Side-chain substitutions in a minibinder against PtkA

The target was the tyrosine-protein kinase PtkA.

Target sequence: MAVALFDLDGTLTDPKEGITRSVQYALSAHGIDVDDLDTLVPYIGPPLRQSFMTLGRLSEADATRAVARYREYFSDTGIFQNRVYPGIPVCLQTLTASGWRLAVATSKPTVFAERILEHFSLRQFFELVAGSELDGSRVHKHEVIAYALDAMSVAPDRASVMIGDREHDVIGAKQVGLTAIGVAWGYGGRSELARAGADRIVEDVAGLAPELESLGNS

Starting binder: MRPFRKSEQVEADEYWRELAKRLRALGGRATNADVDRVWDEFVEFVEELAGDAAPALLEAFDQP

All structures and binding effects described here came from computation rather than measurement.

The first mutant combined A20E, N32D and Q63R. Binder A20 had packed on target E72, N32 had packed on target R65, and the backbone of Q63 had hydrogen-bonded to target R71. The result was a tighter predicted binder than the starting design, and it became the current lead. The pose shifted: D32 met target A61, R63 kept the backbone bond, and binder R17 gained a salt bridge to target D76. That pairing may have helped offset the like charges of E20 and target E72.

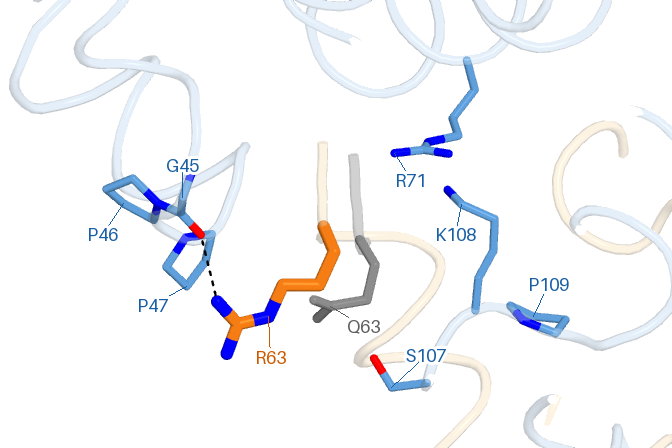
Q63R near target P47, R71 and P109, with the old side chain gray, the new one orange and target residues blue. In every panel, a dashed line is a polar contact in that particular model; a bond that most other predictions lack is treated as absent in the text.

Next came E20A and D32F, replacing the acids beside target E72 and A61, respectively. With these installed, the binder was predicted to be far inferior. No reliable pose emerged, though an aromatic ring plausibly suited the charged surroundings of position 32 poorly.

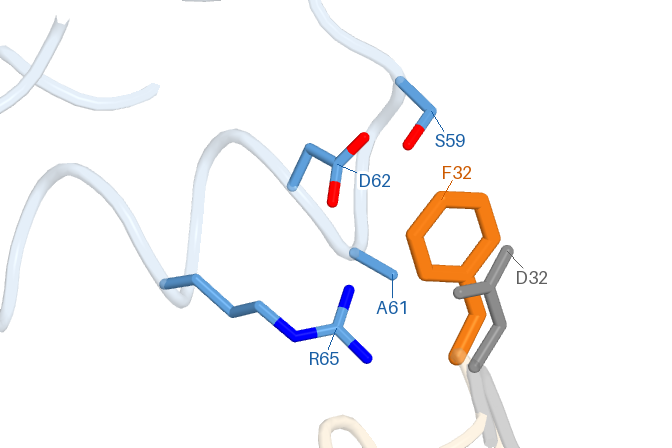
D32F near target A61, D62 and R65, with the mutant laid onto the earlier pose.

P3R and E14R altered a loop residue and a first-helix residue, neither in steady contact with the target. This variant showed better predicted binding and became the current lead. R3 packed on target L134, while R14 made no lasting contact. In the shifted pose, binder K6 formed a salt bridge with target E114, suggesting that the benefit was partly indirect.

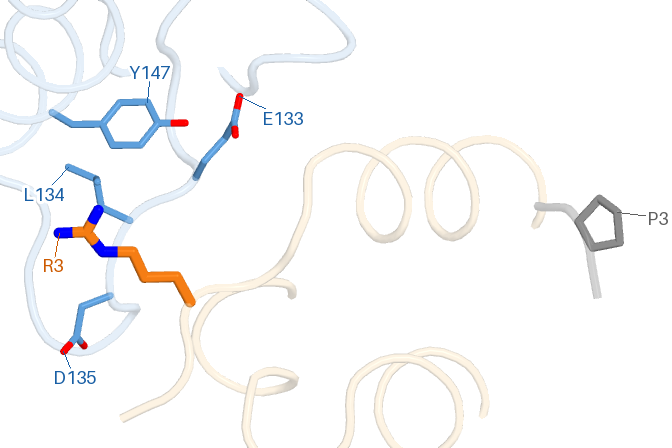
P3R near target E133, L134 and D135, with the old binder laid onto the new pose.

R3M and A56R replaced the arginine on target L134 and a third-helix alanine that grazed target D135 and G136. Predicted affinity declined steeply from the current lead. The mutant could not be placed with confidence; a long arginine at 56 may have crowded the target loop.

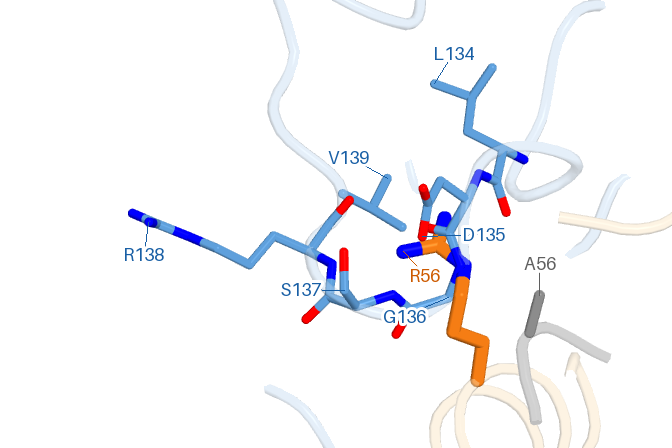
A56R near target D135, G136 and R138, with the mutant laid onto the earlier pose.

D32E was paired with P64E. In the current lead, D32 formed a salt bridge with target R65, while the terminal P64 packed on target I19, G45 and L48 and hydrogen-bonded through its backbone to target K108. The mutant was expected to grip the target far worse. Its pose was uncertain, but a charged side chain seemed a poor substitute for proline against these nonpolar residues.

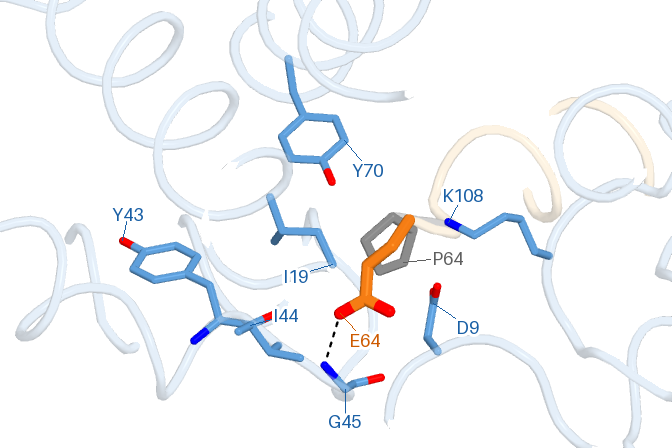
P64E near target I19, G45 and K108.

Q9N, A56F and D62N followed. In the first helix, Q9 had hydrogen-bonded to the backbone of target T110, V111 and S132. A56 had grazed target D135 and G136, and binder D62 had packed on target P47 and L48, bonding to the backbone of L48 and R49. The result was a much looser predicted binder, in a different pose. N62 kept its hydrogen bonds and F56 reached target V139 and H140, but N9 only packed on target V111. Asparagine, one methylene shorter, probably could not reach glutamine's partners.

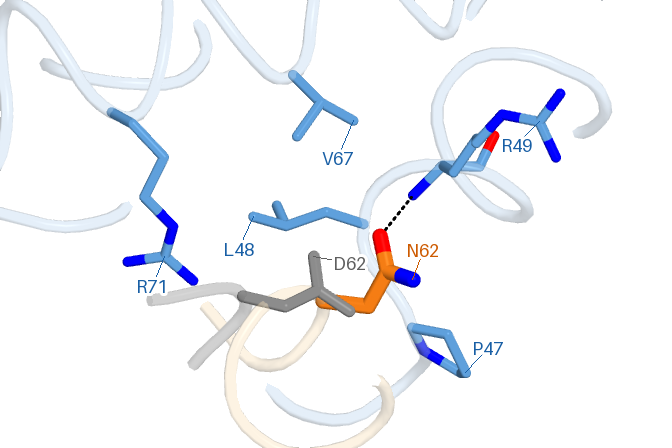
Binder D62N near target P47, L48 and R49.

F4Y and D32K changed the ring resting on target S132 and E133 and the acid paired with target R65. With both installed, the binder proved far inferior in the prediction. No dependable pose was found. Lysine would have faced the like charge of R65, a plausible cause, although the tyrosine was never tested alone.

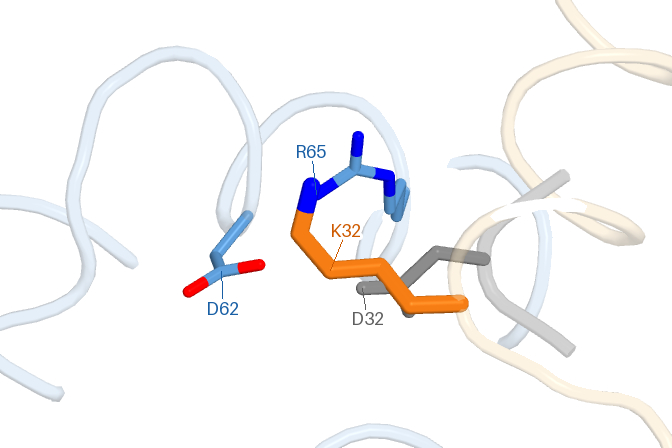
D32K near target D62 and R65, with the mutant laid onto the earlier pose.

E20A was then made alone, removing a glutamate that packed on target E72 close to target D76. The variant showed better computed binding and became the current lead. A20 still touched E72, while binder W16 gained a hydrogen bond to the backbone of target R71, and binder F61 gained packing on target F112. Relief of repulsion from the acidic patch was the likely reason. In hindsight, this also implicated D32F in the second mutant's decline.

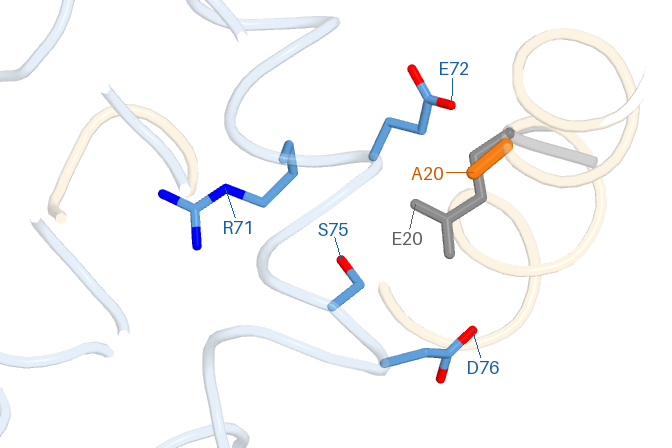
E20A near target E72, S75 and D76.

Q9E was combined with F61M. Q9 had packed on target V111 and bonded to its backbone, while F61, in the third helix, had touched target F112 and made a backbone hydrogen bond to target R71. Predicted affinity fell far below that of the current lead. E9 had no stable contact, and M61 kept its bond but packed on R71 instead of F112. Glutamate lacks the amide hydrogens that glutamine can donate to backbone carbonyls, which may explain its disengagement.

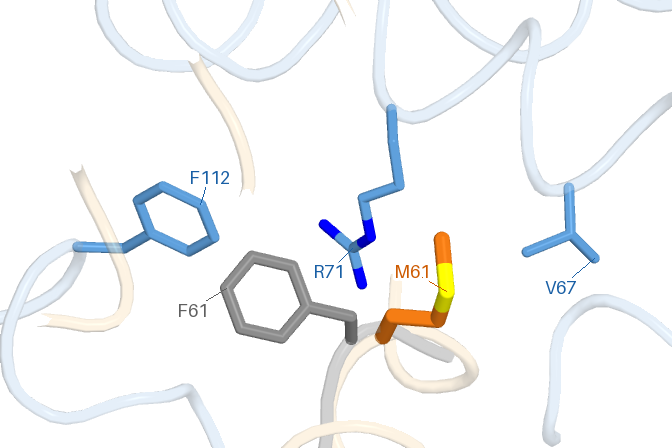
F61M near target V67, R71 and F112.

E47R and F61L replaced a second-helix residue with no regular target contact and the ring lying on target F112. This binder was predicted to grip the target better and became the current lead. R47 made no steady contact either, whereas L61 kept F112 and the backbone bond to target R71 and added packing on target P109. Branched leucine may have fitted this hydrophobic patch better, though a contribution from E47R could not be excluded.

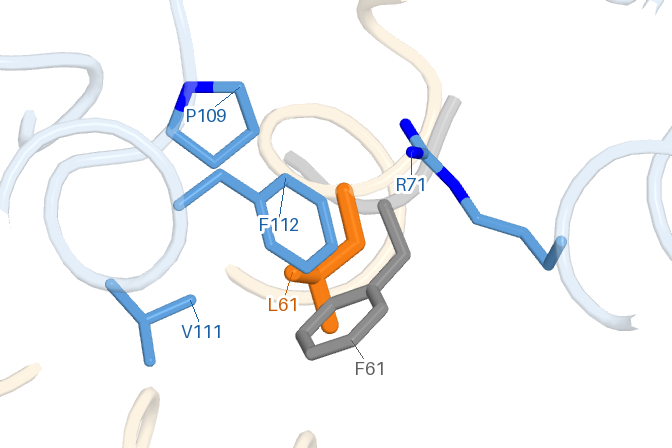
F61L near target R71, P109 and F112.

Q9L, L61A and R63L were evaluated together. Q9 had bonded to the target backbone, L61 had packed on target P109 and F112, and R63 had packed on target P47 and P109. The outcome was a far looser binder in the model. L9 retained only packing on target V111, and A61 and L63 retained only their backbone bonds to target R71. The combined loss of hydrogen bonds and packing probably accounted for the drop.

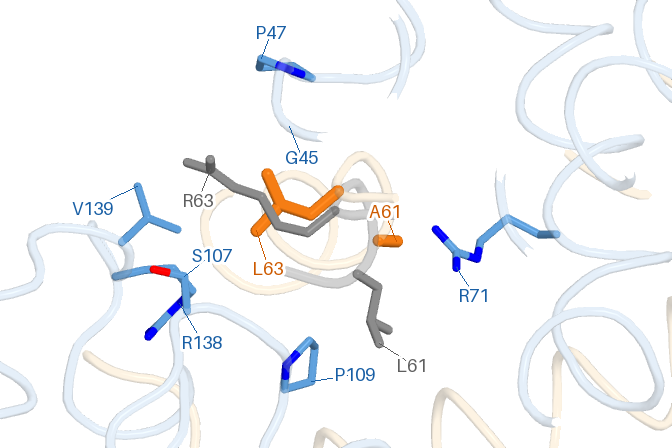
R63L and L61A near target P47, R71 and P109.

F4G and L23K replaced the loop phenylalanine on target S132 and E133 and a first-helix leucine on target E72. With these in place, the binder was computed to be greatly inferior, and its position could not be established. Lysine might have paired with E72, but both substitutions removed hydrophobic side chains that may have supported the interface or the binder's fold.

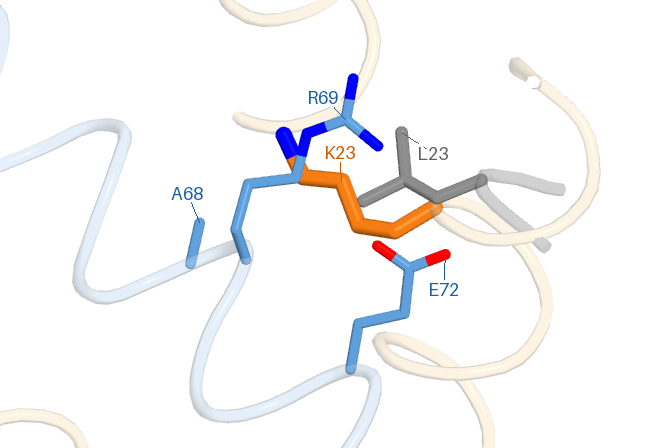
L23K near target A68, R69 and E72.

The next mutant carried R3H, R24W and L61G. R3 had by now only brushed target E133 and L134, R24 had bonded to target E72 and formed a salt bridge with target D76, and L61 had packed on target P109 and F112. The variant showed poorer predicted binding. H3 packed on target L134 and W24 on target Y25 and E72, but the salt bridge vanished and G61 made only glancing contact. The new packing apparently did not repay these losses.

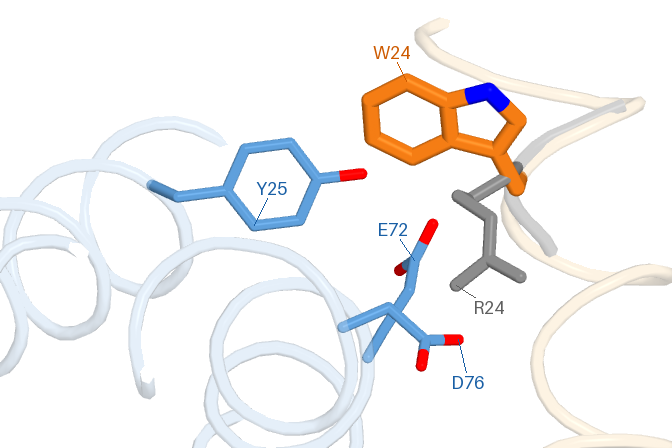
R24W near target Y25, E72 and D76.

Q9Y and D62Y replaced binder residues that bonded to the target backbone, Q9 at T110, V111 and S132, and D62 at L48 and R49. Predicted affinity declined sharply from the current lead. No credible pose resulted, perhaps because these close approaches left little room for aromatic rings.

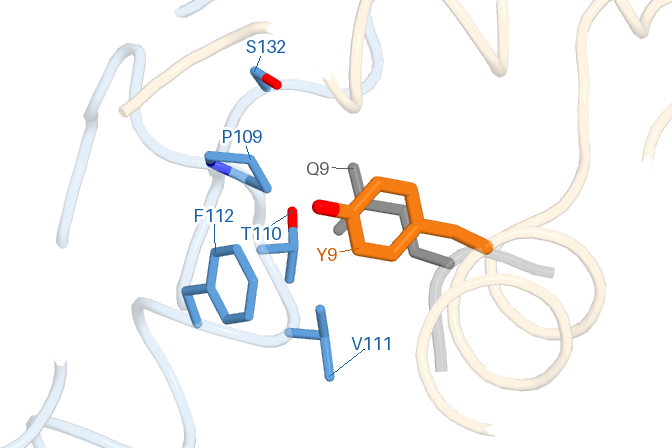
Q9Y near target T110, V111 and S132.

D13F and A20R both lay in the first helix. D13 had packed on target V111 and formed a salt bridge with target R115, and A20 had rested on target E72. With this pair, the binder was expected to grip far worse, and it had no well-defined pose. Phenylalanine could not preserve the salt bridge, and arginine, despite its complementary charge, may have been too large for position 20.

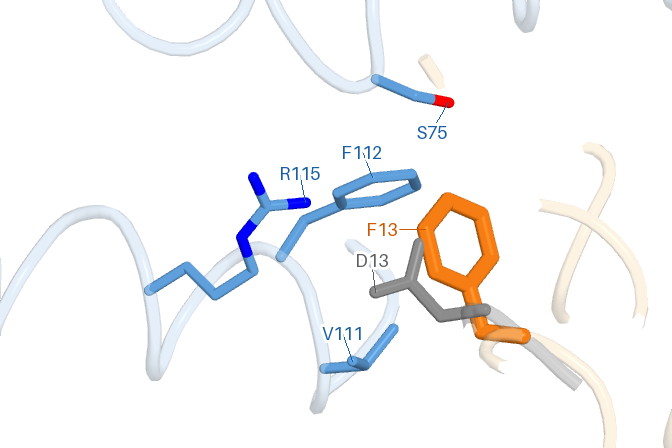
D13F near target V111, F112 and R115.

The best design overall was the tenth mutant, which carried P3R, E14R, N32D, E47R, F61L and Q63R, with alanine restored at 20. It was predicted to bind far better than the starting design, with a confidently modelled interface.

Final binder: MRRFRKSEQVEADRYWRELAKRLRALGGRATDADVDRVWDEFVEFVRELAGDAAPALLEALDRP

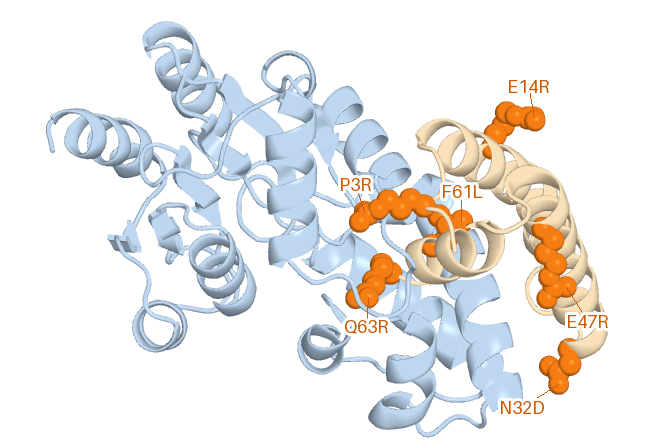
The final complex, with the target pale blue, the binder pale orange and side chains that differ from the start as orange spheres.

The predictions favored a binder that combined backbone recognition, hydrophobic packing and matched charges. They favored glutamine at 9 to bond to the backbone of target T110, V111 and S132, leucine at 61 against target P109 and F112, and proline at 64 against target I19 and L48. Binder D62 and R63 held the region around target P47 and L48, while F4 rested on target S132 and E133. Binder W16 and W39, never varied, packed around target A68. Favored charges were aspartate at 13 for target R115, aspartates at 32 and 36 for target R65, arginine at 24 for target D76, and lysine at 6 for target E114.

The clearest feature to avoid was an acid at 20, where alanine was preferred beside target E72 and D76. Replacing Q9 or D32, enlarging A56 and trimming L61 also accompanied weaker predicted binding, although each was tested only alongside other substitutions.